# Shaping a minibinder for phosphohistidine phosphatase SixA

A site that handles phosphate poses an awkward chemical problem. On phosphohistidine phosphatase SixA, charged side chains lie beside loops of proline and other nonpolar residues, and a binder must compensate for the water it strips from any charge it covers.

Target sequence: MKVCIMRHGEAGFSASSDSSRYLTPLGIRQAIQAGQWLKQQNFQFDIGLVSPYLRAQQTLAELSSQVSVSTVETDKLLVPGGNPEYIANLLSTFPSQGFEQVIIVSHLPLVGYLVNELCPDISPPMFPTASIACIELTSTIGKLEWFHQAE

Starting binder sequence: GRRIRYRGVEFPAEEVERLIERRERRAPTIRARLDYLIDLAELGVRRLDARTLALAMLVAERVMERAGAPPSLAAFVTRQLDELQERYERRAQ

Predicted starting complex, target first:
Amino acid sequence: MKVCIMRHGEAGFSASSDSSRYLTPLGIRQAIQAGQWLKQQNFQFDIGLVSPYLRAQQTLAELSSQVSVSTVETDKLLVPGGNPEYIANLLSTFPSQGFEQVIIVSHLPLVGYLVNELCPDISPPMFPTASIACIELTSTIGKLEWFHQAE
Amino acid sequence: GRRIRYRGVEFPAEEVERLIERRERRAPTIRARLDYLIDLAELGVRRLDARTLALAMLVAERVMERAGAPPSLAAFVTRQLDELQERYERRAQ
């Protein structure tokens, strides 16, 4: 199963709450370009898991205009304070449901911790906005296949 | 007013305190507060704005100190911010 772990695009600071901060024009371009790149890599995602925070929601929406994402599920545990072990446990149930390609859109530090949770030999990596780590997850052990940065 | 010098930039202490307090009001967890501050630091780098970068880094340190951040979280955030500072320095040359 392929799992792409993505940090949201660049977001503004003018919102009334942290959870309602929205993407800048650059953040929108980052998400679109990431989706175009993923399409060029021949992804067709069975499911997208996304934080309820607006900047993550917008990132997945813009990405999914460019690459297929069949089902979207908002998960409150994908917020910055989320537990990477919970997400790893959720992912372990996906192969039996027929899910082969998964995109996750979330925040720091969780995205870095999730890479380490799935790939214990890899320290939590740095995630610029809209960057993507792709993991080949076989059984319970992940292998980091590549890391893509937005420009 | 009292001033704070951090990484070659001076800030009114009131400005630093105001940002800490706003983060504490608007974000429920230390991780959410740090996520905002890392985003702000990254904006500073993108705009070549040394003052915004330094402010974000300073406030992140103060937020971690006040909350008693776990050592692993503090180390991860410090690494992220240090790499942003390095990226700023390369772009500013």
């Amino acid at each position: 199963m392929k799992v792409c772990i993505m940090r949201h695009g660049e977001a503004g600071f003018s919102a009334s709450s942290d959870s309602s901060r929205y993407l800048t024009p650059l953040g929108i371009r980052q998400a679109i370009q990431a989706g175009q790149w993923l399409k060029q890599q021949n992804f067709q995602f069975d499911i997208g898991l996304v934080s309820p925070y607006l900047r993550a929601q917008q990132t997945l929406a813009e990405l999914s205009s460019q690459v297929s994402v069949s089902t979207v599920e908002t998960d409150k545990l994908l917020v910055p304070g989320g537990n990477p072990e919970y997400i790893a446990n959720l992912l372990s149930t996906f192969p039996s449901q027929g899910f082969e390609q998964v995109i996750i859109v979330s925040h720091l530090p969780l995205v870095g911790y999730l890479v380490n949770e799935l790939c214990p030999d890899i320290s939590p990596p740095m995630f610029p906005t809209a960057s993507i780590a792709c993991i080949e997850l076989t059984s319970t052990i992940g292998k980091l296949e590549w890391f893509h940065q937005a420009e | 007013g009292r001033r704070i010098r951090y990484r070659g930039v001076e800030f009114p202490a009131e400005e630093v305190e105001r940002l800490i307090e706003r983060r504490e009001r608007r974000a429920p967890t230390i991780r959410a507060r740090l996520d905002y501050l890392i985003d702000l630091a990254e904006l500073g780098v993108r705009r070549l704005d040394a003052r915004t970068l330094a402010l974000a880094m300073l406030v992140a340190e103060r937020v971690m100190e006040r909350a008693g951040a776990p050592p692993s979280l503090a180390a991860f955030v410090t690494r992220q911010l240090d790499e942003l500072q390095e990226r700023y320095e390369r772009r500013a040359q």

All structures and outcomes here are computed predictions about the interface, with nothing measured. Each variant is made from, and compared with, the reference: the best design so far, initially the starting binder. Mutations always refer to the binder.

## 1. p.Arg23Glu/p.Glu83Arg

Problem: Binder Arg23, in helix 1, grazes target Asp18, while Glu83, in helix 4, rests on target Met126. Would you expect reversing both charges to push affinity up or down?

Solution: Neither direction, the prediction suggests, so the reference stays. Glu23 has no steady contact, and Arg83 still meets target Met126, which seems indifferent to the charge.

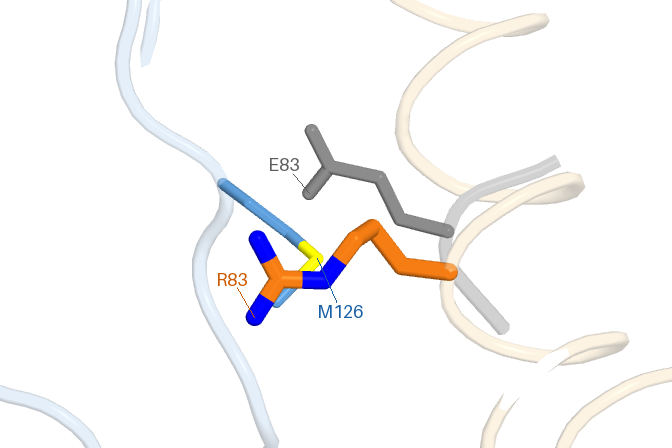
Mutation p.Glu83Arg beside target Met126, with the old side chain gray, the new one orange and the target blue. Here and below, any dashes link polar atoms that lie close in one sampled model; only those that persist from model to model count as bonds in the text.

## 2. p.Arg31Pro/p.Tyr36Ala

Problem: In binder helix 2, Arg31 touches target Pro80, Gly81, Pro109 and Tyr113 and hydrogen-bonds to the Gly82 backbone. Binder Tyr36 lies against target Phe13 and Arg21. Statement: these mutations would impair recognition. True?

Solution: Not true; predicted recognition improves greatly, and this becomes the reference. Pro31 keeps target Pro80, Gly81 and Pro109, Ala36 makes only glancing contact, and binder Arg26 and Ala27 engage target Asp18. Compact proline may suit these nonpolar loops, though neither mutation is tested alone.

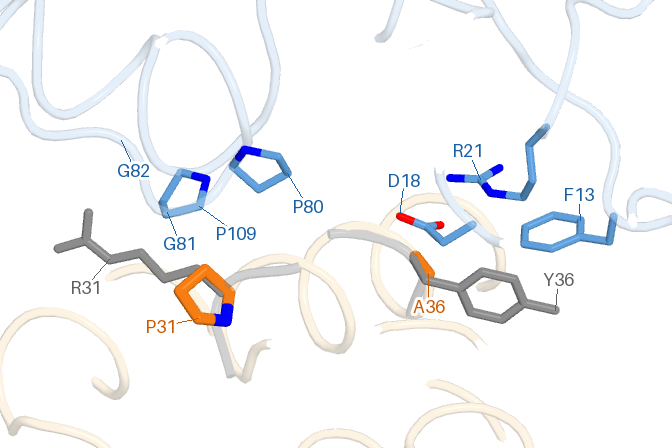
Mutations p.Arg31Pro/p.Tyr36Ala among target Phe13, Arg21, Pro80, Gly81 and Pro109.

## 3. p.Ala27Arg

Problem: Ala27, in a binder loop, sits against target Asp18. Gain, loss or no change from arginine?

Solution: A predicted loss, so alanine stays. Arg27 finds no steady partner, and binder Arg26 loses contacts with target Ala15, Ser16 and Asp18. The long side chain probably unsettles a close fit.

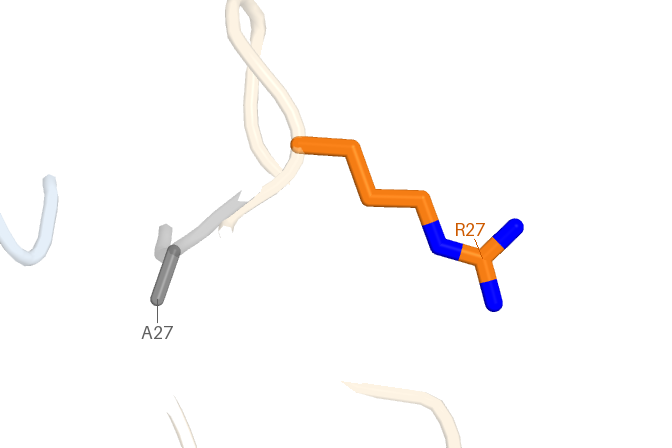
Mutation p.Ala27Arg, with the old binder overlaid on the new pose and no target residue near enough to draw.

## 4. p.Arg26Leu/p.Asp35Pro

Problem: Binder Arg26, in helix 1, contacts target Ala15, Ser16 and Asp18. Binder Asp35, in helix 2, forms salt bridges with target Arg7 and Arg55 and touches Pro80 and Leu108. How is binding affected by replacing both?

Solution: Very negatively, by prediction, and the reference stands. The binder cannot be placed reliably, so its new contacts are unknown. Proline removes a charge and may distort helix 2, but Leu26 could also contribute.

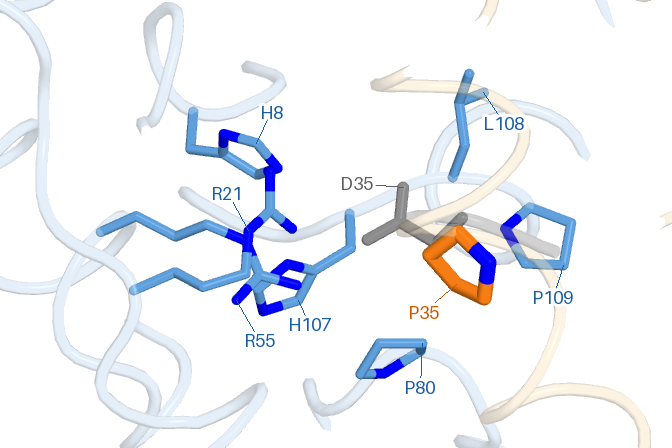
Mutation p.Asp35Pro with target His8, Arg21, Arg55, Pro80 and Leu108.

## 5. p.Leu73Phe/p.Leu84Pro

Problem: In binder helix 4, Leu73 touches target Pro109 and Leu84 touches target Met126. With these mutations, would the complex be more or less stable?

Solution: Less stable in the model, so neither is kept. Phe73 adds target Tyr113 and binder Gln80 gains hydrogen bonds to the target backbone, but Pro84 loses steady contact. Helix strain from proline may outweigh the additions.

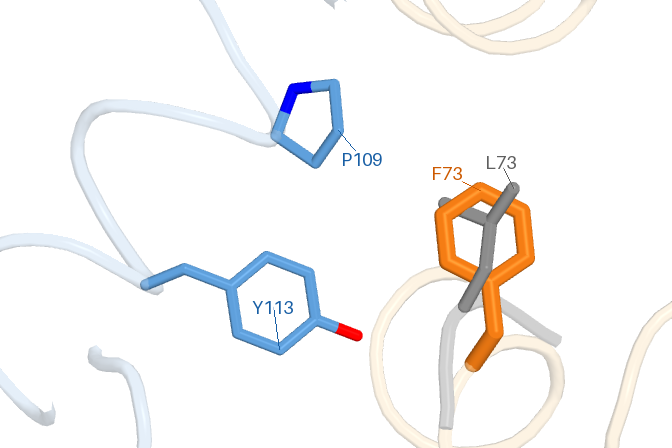
Mutation p.Leu73Phe beside target Pro109 and Tyr113.

## 6. p.Arg46Ser

Problem: Binder Arg46, in helix 2, forms a salt bridge with target Glu10 and leans on target Leu26. In your opinion, does serine push affinity up or down?

Solution: Up, by a large predicted margin, giving a new reference. Ser46 hydrogen-bonds to target Glu10. Binder Asp39 gains a salt bridge to target Arg55, and binder Glu42 a hydrogen bond to target Thr129. Less bulk may let the whole helix seat better.

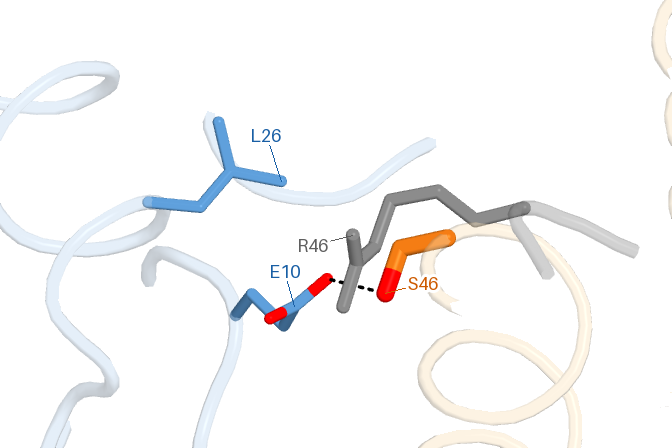
Mutation p.Arg46Ser beside target Glu10 and Leu26.

## 7. p.Leu73Gln

Problem: Binder Leu73 rests on target Pro109. Statement: glutamine here would impair recognition. True?

Solution: True, predicted recognition is impaired, and leucine stays. Gln73 only brushes target Tyr113, while binder Ala32 and Phe76 lose target Pro80 and Pro125, respectively. A polar amide is probably a poor cover for the proline ring.

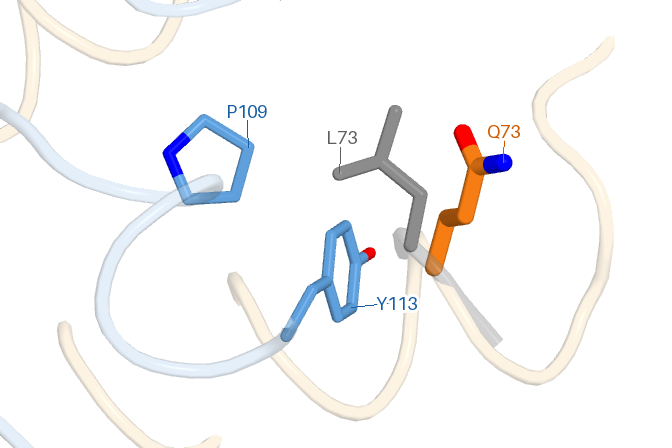
Mutation p.Leu73Gln near target Pro109 and Tyr113.

## 8. p.Arg26Glu/p.Phe76Tyr

Problem: Binder Arg26 hydrogen-bonds to the target backbone at Ala15 and Ser16. Phe76, in binder helix 4, covers target Leu108, Pro109, Pro124 and Pro125. Gain, loss or no change?

Solution: A predicted gain, and both mutations carry forward. Glu26 only skims the target, while Tyr76 keeps the ring's contacts and hydrogen-bonds to the backbone of target Pro125. That bond may help, but its effect cannot be separated from the charge reversal.

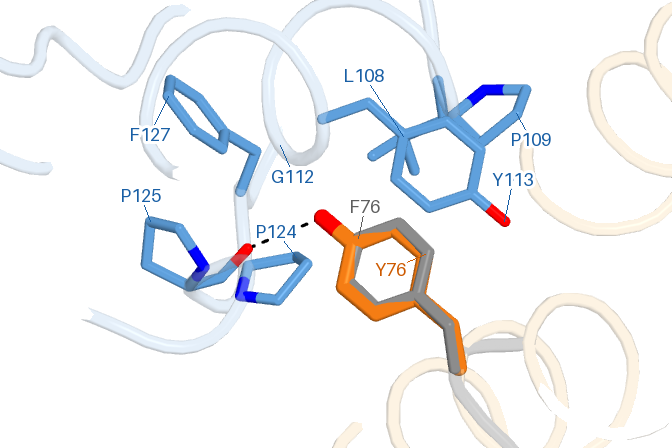
Mutation p.Phe76Tyr among target Leu108, Pro109, Pro124 and Pro125.

## 9. p.Tyr76Val

Problem: Binder Tyr76 now covers that nonpolar patch and bonds to target Pro125. How is binding affected by valine?

Solution: It isn't, really, in the prediction; tyrosine stays. Val76 touches target Pro109, Tyr113 and Pro124, and binder Leu73 gains a backbone hydrogen bond to target Tyr113. Neither ring nor hydroxyl seems essential if nonpolar contact persists.

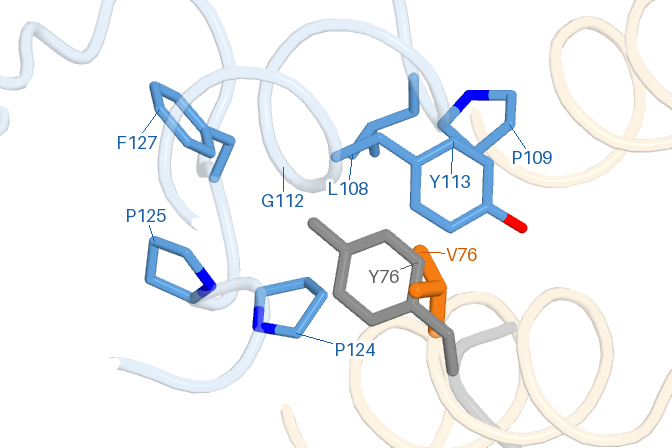
Mutation p.Tyr76Val among target Pro109, Tyr113, Pro124 and Pro125.

## 10. p.Ala36Ile/p.Glu83Gly

Problem: Binder Ala36 grazes target Phe13, Asp18 and Arg21, and binder Glu83 meets target Met126. Would these mutations make the complex more or less stable?

Solution: About equally stable, as modelled, so the reference holds. Ile36 reaches target Phe13 and Asp18, while Gly83 loses contact. The effects may be small, or may cancel.

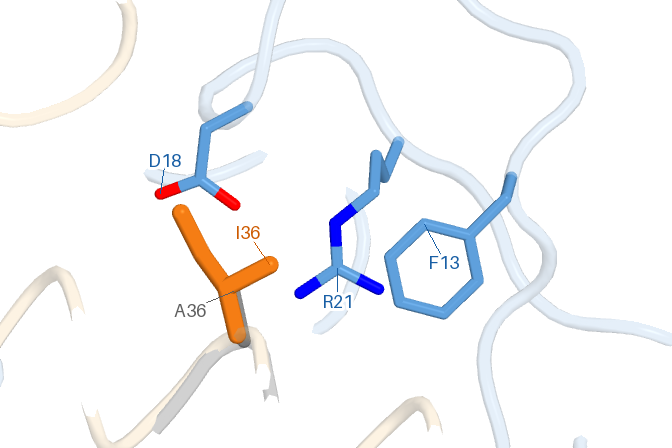
Mutation p.Ala36Ile beside target Phe13, Asp18 and Arg21.

## 11. p.Glu83Gln/p.Arg87Met

Problem: In binder helix 4, Glu83 touches target Met126 and Arg87 scarcely reaches target Pro128. Do you think neutralizing both moves affinity up or down?

Solution: Neither, as computed, and neither mutation is kept. Gln83 retains target Met126, and Met87 has no lasting partner. These charges appear peripheral.

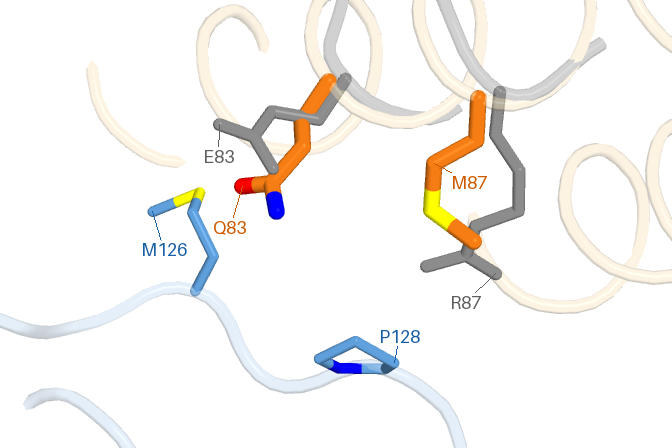
Mutations p.Glu83Gln/p.Arg87Met near target Met126 and Pro128.

## 12. p.Ile38Val

Problem: Binder Ile38, in helix 2, lies against target Leu108. Statement: shortening it would impair recognition. True?

Solution: Not true; predicted recognition stays steady, and the reference is unchanged. Val38 still reaches target Leu108, so the extra carbon seems dispensable.

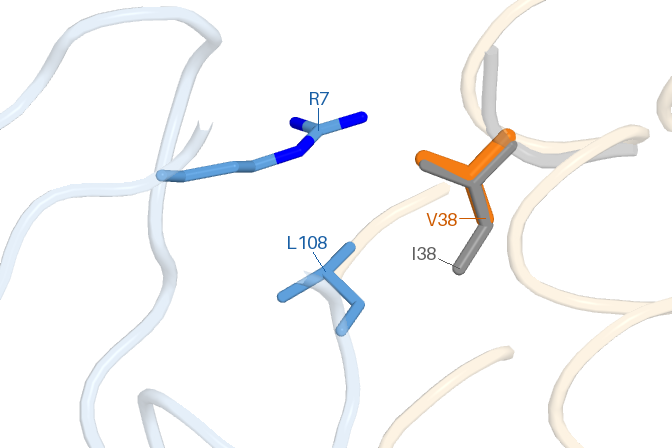
Mutation p.Ile38Val near target Arg7 and Leu108.

## 13. p.Tyr76Ser

Problem: Binder Tyr76 spans target Leu108, Pro109, Pro124 and Pro125. Gain, loss or no change from serine?

Solution: A large predicted loss, so tyrosine remains. Ser76 makes no steady contact. Since valine is tolerated, serine is probably too small and polar to cover this patch.

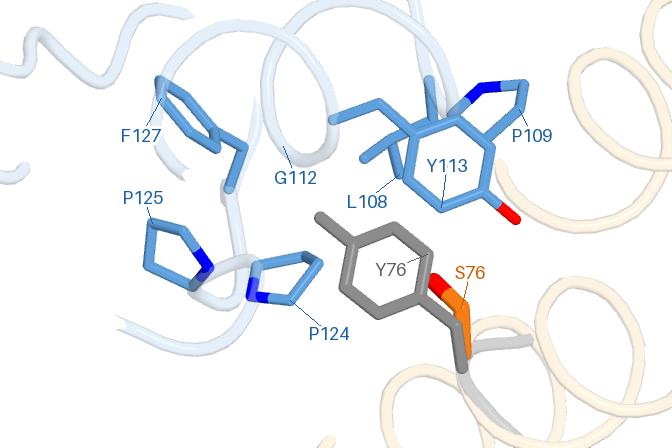
Mutation p.Tyr76Ser with target Leu108, Pro109, Pro124 and Pro125.

## 14. p.Glu42Tyr/p.Tyr76Leu

Problem: Glu42, in binder helix 2, pairs with target Arg7 and hydrogen-bonds to target Thr129. Binder Tyr76 covers the proline-rich patch. How is binding affected by changing both?

Solution: Very negatively, the model says, and the variant is dropped. Tyr42 contacts target Arg7, Phe127, Pro128 and Thr129 but cannot form a salt bridge. Leu76 touches the same residues as the tolerated valine, which points to position 42 without proving it.

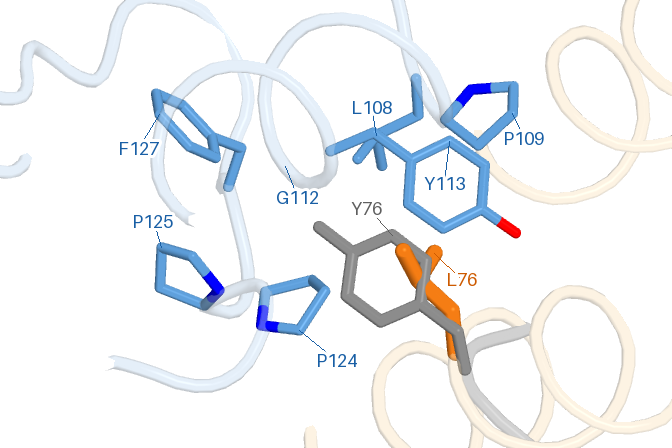
Mutation p.Tyr76Leu among target Pro109, Tyr113 and Pro124.

## 15. p.Ala36Leu/p.Asp39Asn

Problem: In binder helix 2, Ala36 skims target Phe13, Asp18 and Arg21, while Asp39 forms salt bridges with target Arg7, Arg21 and Arg55. Would the mutated complex be more or less stable?

Solution: Less stable, by prediction, so the reference stays. Leu36 meets target Phe13 and Asp18, as isoleucine does. Asn39 hydrogen-bonds to target Arg21 but loses the salt bridges, making the missing charge the likelier cause.

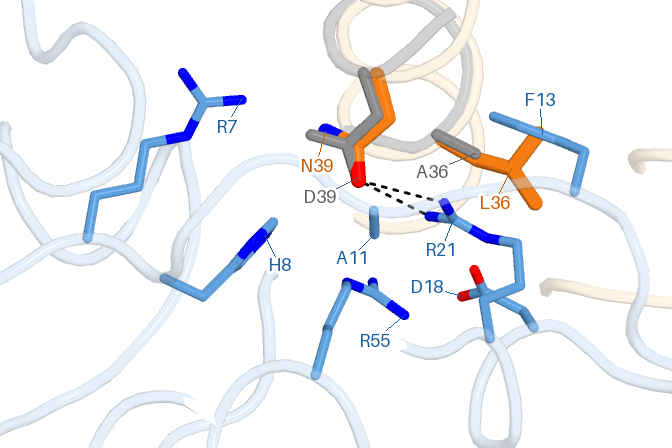
Mutations p.Ala36Leu/p.Asp39Asn among target Arg7, Phe13, Asp18, Arg21 and Arg55.

## 16. p.Ala36Tyr/p.Gln80His

Problem: Binder Ala36 lies just within reach of target Phe13, and Gln80, in binder helix 4, touches target Leu108 and Met126. Would you say these rings push affinity up or down?

Solution: Predicted affinity hardly moves, and the reference holds. Tyr36 rests on target Phe13 and Asp18; His80 keeps glutamine's partners and bonds to the backbone of target Phe127. Tolerance of tyrosine hints that Pro31 matters more in variant 2, although the background differs.

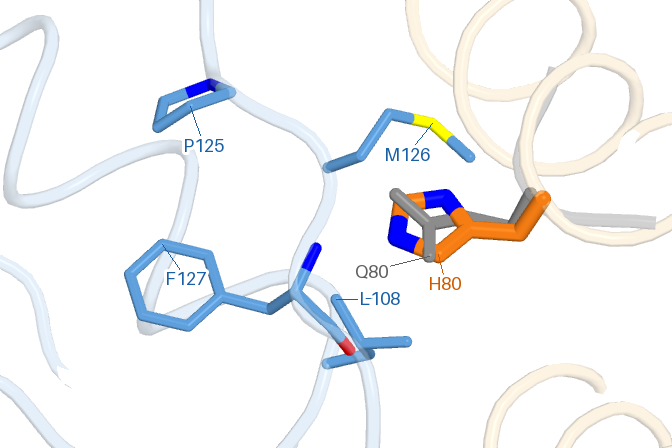
Mutation p.Gln80His among target Leu108, Pro125, Met126 and Phe127.

## 17. p.Arg23Val/p.Glu42Asp

Problem: Binder Arg23 sits near the similarly charged target Arg21, and binder Glu42 engages target Arg7 and Thr129. Statement: these mutations would impair recognition. True?

Solution: Not true; predicted recognition improves, and both are kept. Asp42 preserves the salt bridge to target Arg7 but loses the hydrogen bond to Thr129. Val23 grazes target Phe13, which now contacts binder Leu19 and Arg22 and leaves binder Asp39. Relieved repulsion may draw helix 1 closer, or the shorter acid may fit better.

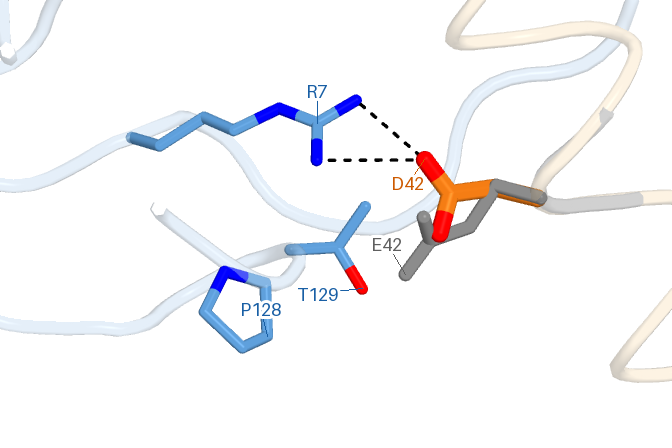
Mutation p.Glu42Asp beside target Arg7, Pro128 and Thr129.

## What SixA wants from a binder

Variant 17 is the overall best, predicted to be far better than the start. It carries p.Arg23Val/p.Arg26Glu/p.Arg31Pro/p.Tyr36Ala/p.Glu42Asp/p.Arg46Ser/p.Phe76Tyr.

Final binder sequence: GRRIRYRGVEFPAEEVERLIERVEREAPTIPARLDALIDLADLGVSRLDARTLALAMLVAERVMERAGAPPSLAAYVTRQLDELQERYERRAQ

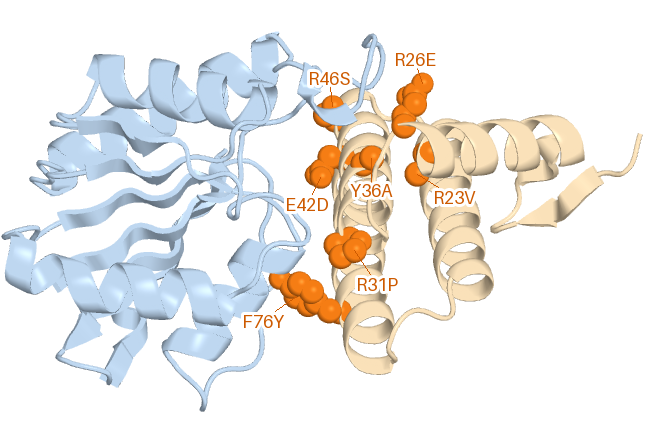
The final complex, with the target pale blue, the binder pale orange and side chains that differ from the start as orange spheres.

The predictions favor an acidic face on binder helix 2, with positions 35, 39 and 42 meeting the target's cluster of Arg7, Arg21 and Arg55, although each acid is only ever replaced alongside another mutation. Compact residues flank that face: serine is strongly preferred to arginine at 46, and proline probably suits 31.

On binder helix 4, they favor nonpolar cover for the target's proline-rich patch, with leucine at 73 and tyrosine or valine at 76. Binder Gln80 meets target Leu108 and Met126, while binder Leu19, Arg22, Leu40 and Leu43 surround target Phe13. Binder positions 36, 38, 83 and 87 appear tolerant of the changes tried.

The predictions disfavor arginine at binder position 27, glutamine at 73 and serine at 76. Less certainly, they argue against removing the central acids, putting proline at helical positions 35 or 84, or leaving a positive charge near target Arg21.